Q: The target is molybdenum cofactor guanylyltransferase from Sphingobium phenoxybenzoativorans: MTAGARRLGAIIAGGQSQRFGSDKAMAMIDGRPMIDHVIAALRPQVDELVICGRAWPGLSSIADYPVQGFGPLGGLCAALDHAARGNFDAVLTTPVDVLPVPANLGDLLSGESAAVFERQYLIGHWPVRYRDALLTHIQEGGRRAFRAWLDTVEVRYAPEPFPMHNVNFVEDMPKEI

The starting minibinder is: MTKEEMKKKLEELKIKIIKLEDIGQELLKKQQKLSVDDEEFQKIFEKFKKVEIEIYILRKKYYEVKNELAKKNQ

Predicted starting complex, target first:
Amino acid sequence: MTAGARRLGAIIAGGQSQRFGSDKAMAMIDGRPMIDHVIAALRPQVDELVICGRAWPGLSSIADYPVQGFGPLGGLCAALDHAARGNFDAVLTTPVDVLPVPANLGDLLSGESAAVFERQYLIGHWPVRYRDALLTHIQEGGRRAFRAWLDTVEVRYAPEPFPMHNVNFVEDMPKEI
Amino acid sequence: MTKEEMKKKLEELKIKIIKLEDIGQELLKKQQKLSVDDEEFQKIFEKFKKVEIEIYILRKKYYEVKNELAKKNQ
């Protein structure tokens, strides 16, 4: 590893409803939007942090790549492409709707092959070399389900270090973490 | 603000937010018709990001007023 591994953090936000009353990123937890809790947990663990598929104050936004309509795979592909162009070694991904986020994702998920959590498989560590396989999958019109693509590549499933929960809020229903 | 004033403000904010969300959806539809490498895609994506930030500002204000109203109902 040269000067330490460089990690891009990517919050995968495309494909979720952003309609008023159903936008999970804006769900209030302890007086702050849910996504701000995700940002606070992820930012210290990465060298740069981006959001894929939407905009958020204080974050660089990137569009899903190479096309729209591939759900979380489009976000992951955009992040891997951005990391490759920026000479990052790997991407750390999170969705917007899972808390708490472990503070030591590098320790839990780093390796030569990609790793994701068993239940929360949108939280993962992706070496940049996975970009080309994912790009080809999307360009060939492959299956759009994230789990279906995971079955086609070398990936380790790591146990969650503690319970992590998908937040299923309706408008104006903040929950404690 | 009175309870009635807060309820009126919430409705005004909701209308503005929904109108901006409709604009954002139109911008997303335009993006779907373009290559990511197209210069026009990038222009539309910049507009989309600005709309998203404006929606955030209005939603934050909406939740502030809604929380204040909830305190008065207790």

A: Every structure and binding outcome discussed here is a computational prediction, not a measurement.

Q: The binder's Glu52 forms a salt bridge with target Arg54 and rests against Ala55. Does mutating glutamate 52 to tyrosine tend to improve or spoil predicted binding?

A: It tends to spoil it. The binder can no longer be placed reliably, so its contacts are unknown. Losing the charge pair is a plausible cause.

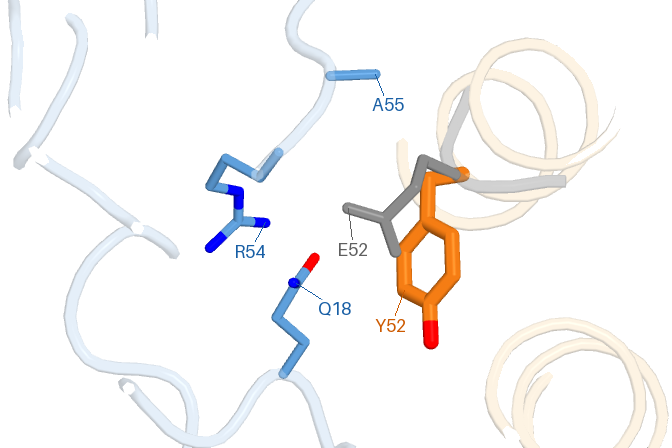
Glutamate 52 (gray) to tyrosine (orange), with target Gln18, Arg54 and Ala55 (blue). Throughout, dashed lines are the polar contacts of just the one model drawn; the discussion ignores those that don't recur across predictions.

Q: Binder Gln32 leans on target Gln68. Should I expect glutamine 32 to arginine to boost binding?

A: No, expect no change. Arginine only grazes the target's Gln16, Gln68 and Gly69, none of which offers an opposite charge.

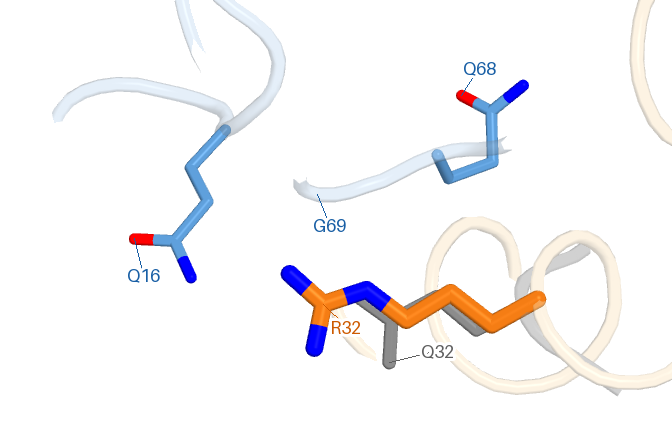
Glutamine 32 to arginine, with target Gln16, Gln68 and Gly69.

Q: Binder Gln25 hydrogen-bonds to target Arg19. With glutamine 25 to histidine, is the design predicted to bind more tightly?

A: No, about as tightly. Histidine keeps that bond, lies against Arg19 and bonds to the target's Gln16 backbone, without evident benefit.

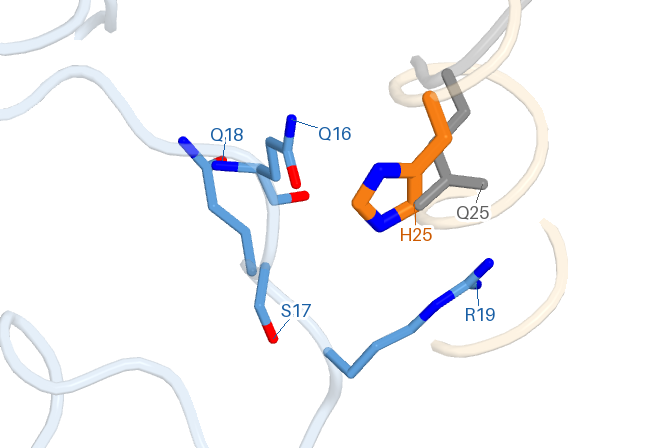
Glutamine 25 to histidine, with target Gln16 through Arg19.

Q: Back at the residue paired with target Arg54, would glutamate 52 to lysine improve the design?

A: No, a large setback is predicted, again with no reliable placement. Lysine probably both breaks the salt bridge and repels Arg54. The starting design remains the current lead.

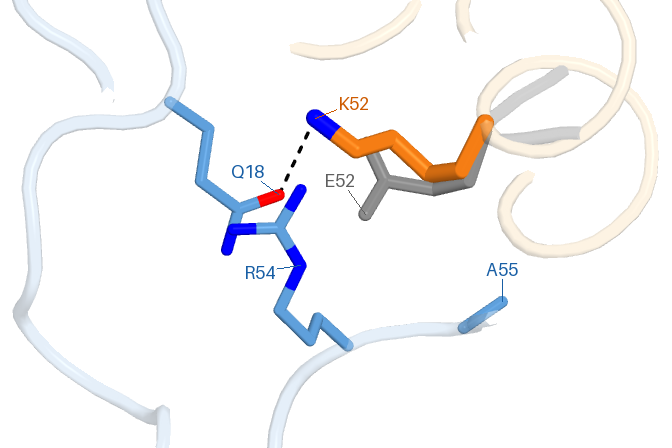
Glutamate 52 to lysine, with target Gln18, Arg54 and Ala55.

Q: Binder Phe41 sits against target Ala63. Is modelled binding enhanced by phenylalanine 41 to tyrosine?

A: Yes, enhanced, and this becomes the current lead. Tyrosine hydrogen-bonds to the target backbone at Asp64 and Gln68 and contacts Val67 and Gln68. Binder Gln31 also bonds to Gln68, and binder Val36 gains a backbone bond with target Pro66. The added hydroxyl seems to anchor this target loop.

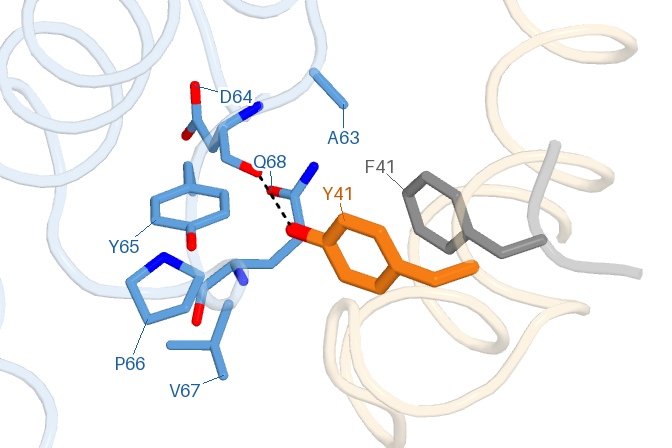
Phenylalanine 41 to tyrosine, with target Ala63 through Gln68.

Q: Binder Ile53 touches target Ala55, Trp56 and Pro57. Is isoleucine 53 to leucine expected to leave the target more firmly bound?

A: No, just as firmly. Leucine meets the same residues, suggesting that either hydrophobic shape fits. Ile53 stays.

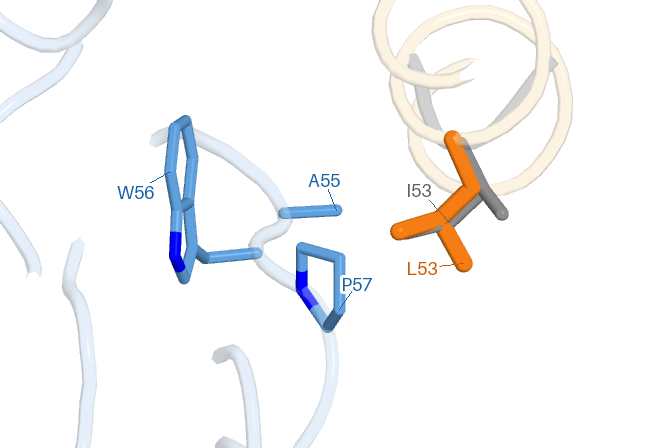
Isoleucine 53 to leucine, with target Ala55, Trp56 and Pro57.

Q: Binder Lys60 has no consistent contact with the target. Does lysine 60 to methionine improve or spoil predicted binding?

A: It improves it, so Met60 joins Tyr41 in the current lead. Methionine reaches target Pro33, while binder Tyr63 gains contact with target Met28. A flexible, nonpolar side chain probably extends the hydrophobic interface here.

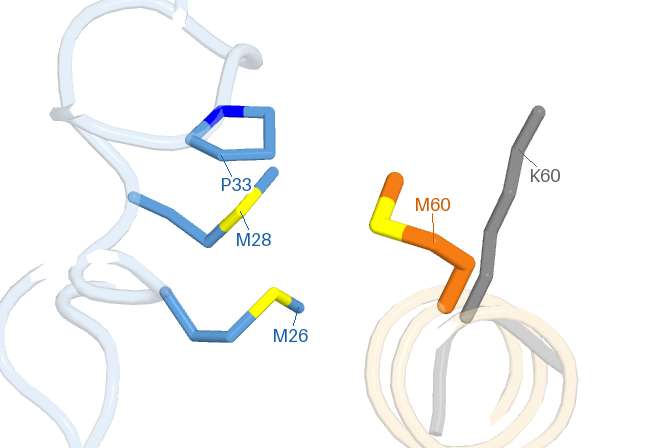
Lysine 60 to methionine, with target Met26, Met28 and Pro33.

Q: Binder Lys66 just brushes target Asp172. Should I expect a boost from lysine 66 to tyrosine?

A: No, expect a steep decline, although tyrosine settles against the target's Met173, Pro174 and Ile177. Losing a positive charge near Asp172 may contribute, but the contacts do not explain so large a drop.

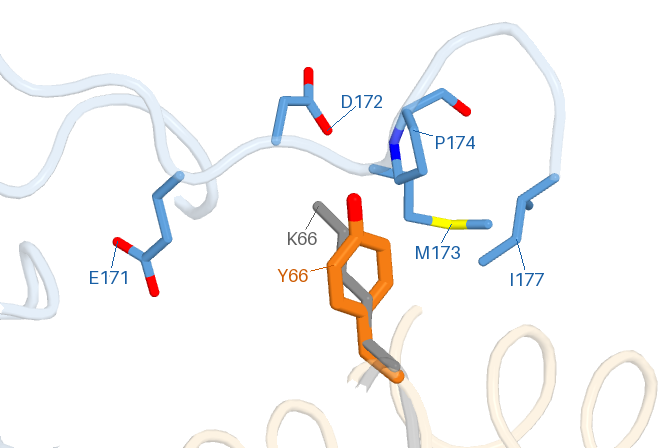
Lysine 66 to tyrosine, with target Asp172, Met173, Pro174 and Ile177.

Q: Returning to the hydrogen bond with target Arg19, does glutamine 25 to glutamate give tighter computed binding than the current lead?

A: No, it is about as tight. A salt bridge with Arg19 forms, but the cost of taking water away from the charges may offset it.

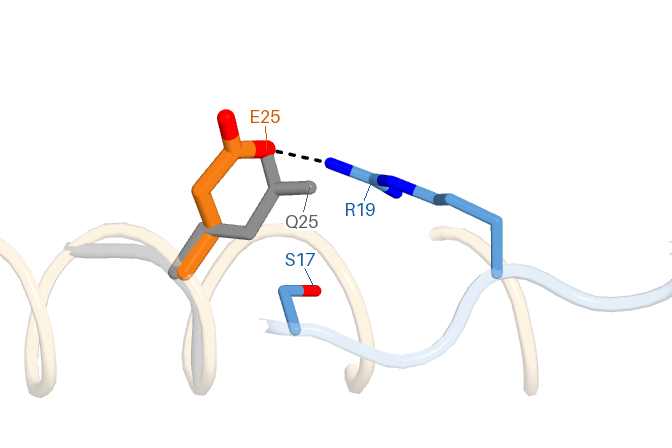
Glutamine 25 to glutamate, with target Ser17 and Arg19.

Q: Binder Phe45 covers target Gly53, Ser61, Ile62 and Ala63. Would phenylalanine 45 to tyrosine improve on the current lead?

A: No, the prediction is a lateral change. Tyrosine keeps most of that packing and hydrogen-bonds to the target's Ser61 and the backbone of Gly53, Arg54 and Ile62. These bonds may merely replace ones to water.

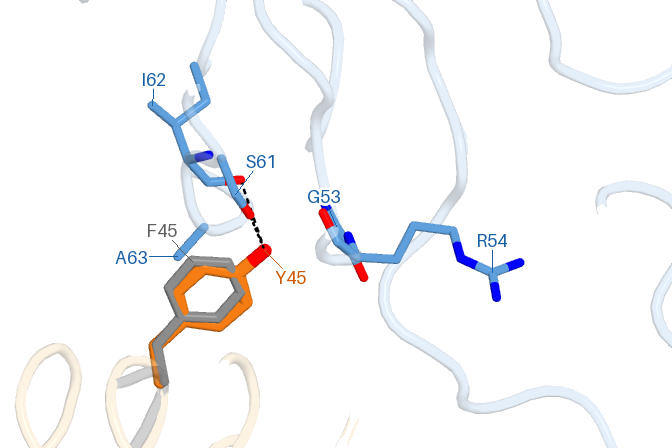
Phenylalanine 45 to tyrosine, with target Gly53, Arg54 and Ser61 through Ala63.

Q: Binder Tyr41 bonds to the target backbone at Asp64 and Gln68 and touches Val67. Is predicted binding enhanced by reverting tyrosine 41 to phenylalanine?

A: No, diminished. The ring contacts target Ala63 and Gln68, but its hydrogen bonds vanish, as do those from binder Gln31 and Val36. This supports the hydroxyl's role as an anchor, and Tyr41 stays.

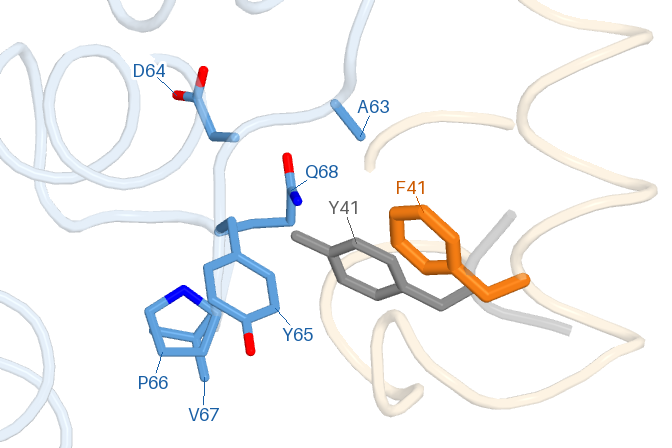
Tyrosine 41 to phenylalanine, with target Ala63 through Gln68.

Q: At the ring covering target Gly53 and Ser61 through Ala63, does phenylalanine 45 to tryptophan give a firmer modelled hold?

A: No, one just as firm. Tryptophan retains those contacts, reaches target Arg54 and bonds to the Ser61 backbone. The site apparently accepts a larger ring without rewarding it.

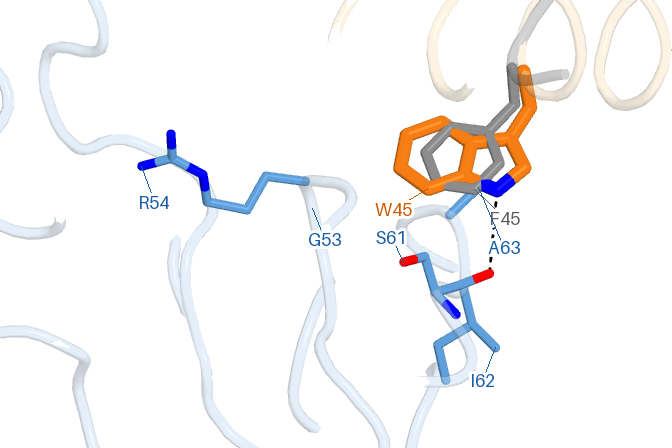
Phenylalanine 45 to tryptophan, with target Gly53, Arg54 and Ser61 through Ala63.

Q: Binder Glu21 lies against target Arg19 and Phe20, forming a salt bridge with the first and bonding to the backbone of the second. Does glutamate 21 to aspartate improve or spoil predicted binding?

A: It seems to do neither. The shorter acid still touches Arg19 and bonds to Phe20. The salt bridge goes, along with binder Gln25's bond to Arg19, so both may be dispensable.

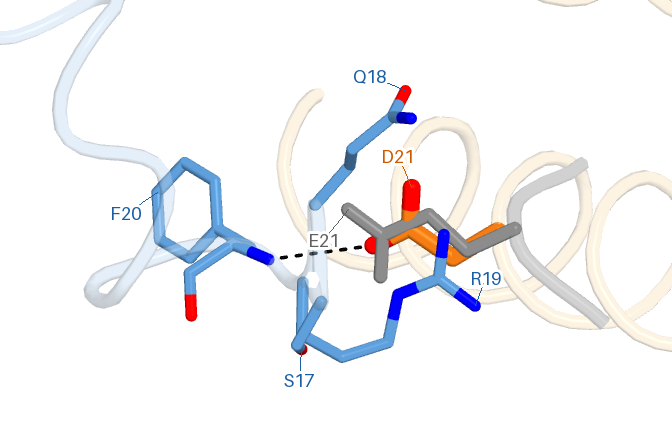
Glutamate 21 to aspartate, with target Ser17 through Phe20.

Q: Gln74, at the binder's tip, has no stable partner on the target. Should I expect glutamine 74 to leucine to boost binding?

A: No, expect no change. Leucine finds no lasting partner either, probably because it lies outside the interface.

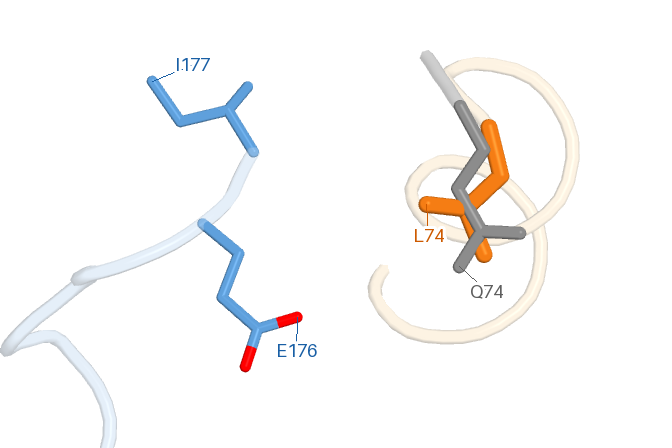
Glutamine 74 to leucine, with target Glu176 and Ile177.

Q: Glutamate 21 to arginine reverses the charge beside target Arg19 and Phe20. Is that design predicted to bind more tightly?

A: No, about as tightly. Arginine only skims the target's Arg19 through Gly21, Glu176 and Ile177. Binder Asp22 and Gln25 lose their bonds to Arg19, and binder Ile17 leaves Phe20. Pairing with Arg19 again appears to matter little.

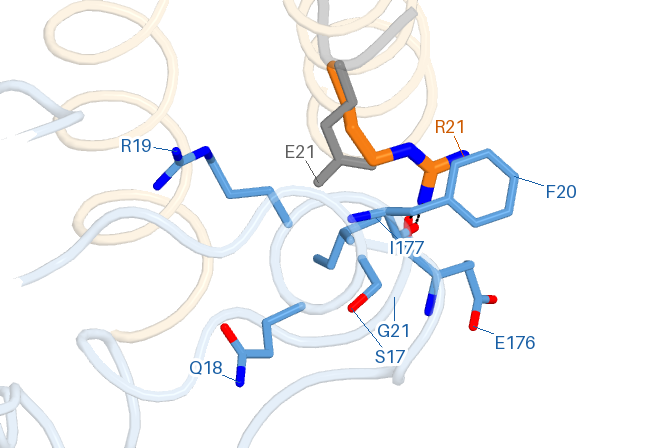
Glutamate 21 to arginine, with target Ser17 through Gly21, Glu176 and Ile177.

Q: Binder Arg59 touches target Phe20 and Met26, forms a salt bridge with Asp23, bonds to the Gln18 backbone and sits near Arg54. Would arginine 59 to tyrosine improve on the current lead?

A: Yes, an improvement is predicted, and the mutation is kept. Tyrosine stays against Phe20 and Met26 and bonds to the target's Gly21 backbone. Binder Ile18, Glu21 and Leu28 gain contact with target Phe20, Gln18 and Gln68, respectively, while binder Gln31 loses its bond to Gln68 and Gln32 its packing there. Aromatic packing and relief of repulsion from Arg54 may outweigh the lost salt bridge.

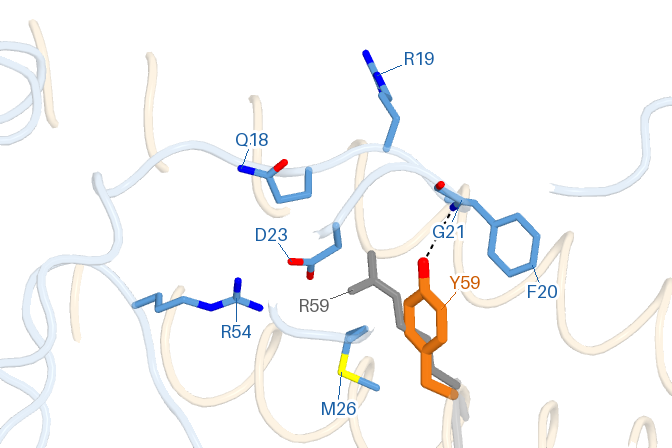
Arginine 59 to tyrosine, with target Phe20, Gly21, Asp23, Met26 and Arg54.

Q: Which design comes out best overall?

A: The one carrying Tyr41, Tyr59 and Met60, predicted to bind far better than the start: MTKEEMKKKLEELKIKIIKLEDIGQELLKKQQKLSVDDEEYQKIFEKFKKVEIEIYILYMKYYEVKNELAKKNQ

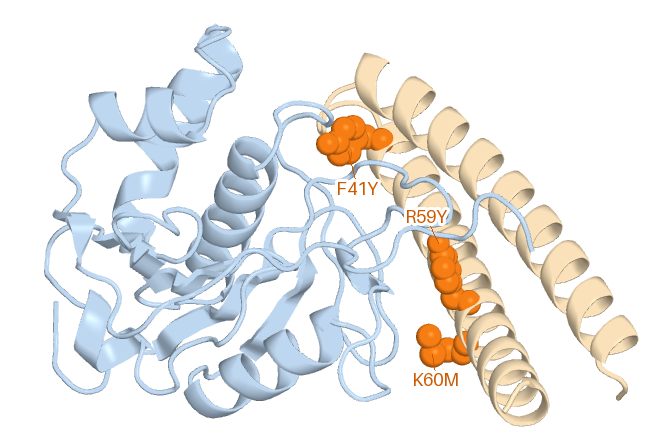
The final complex, with the target pale blue, the binder pale orange and the mutated side chains as orange spheres.

Q: What does this target want from a binder?

A: The predictions favor glutamate at binder position 52, facing target Arg54, and tyrosine at 41, bonding to the backbone of the target's Asp64 to Gln68 loop. They also favor tyrosine at 59 against target Phe20 and Met26, and nonpolar methionine at 60 against target Pro33. In between, any of the tested aromatics serves at 45, and isoleucine or leucine at 53.

They argue against tyrosine or lysine at 52, removing the hydroxyl at 41, and tyrosine in place of Lys66. Extra hydrogen bonds at 45 and charge pairing with target Arg19 bring no predicted gain, so more contacts alone do not make a better design.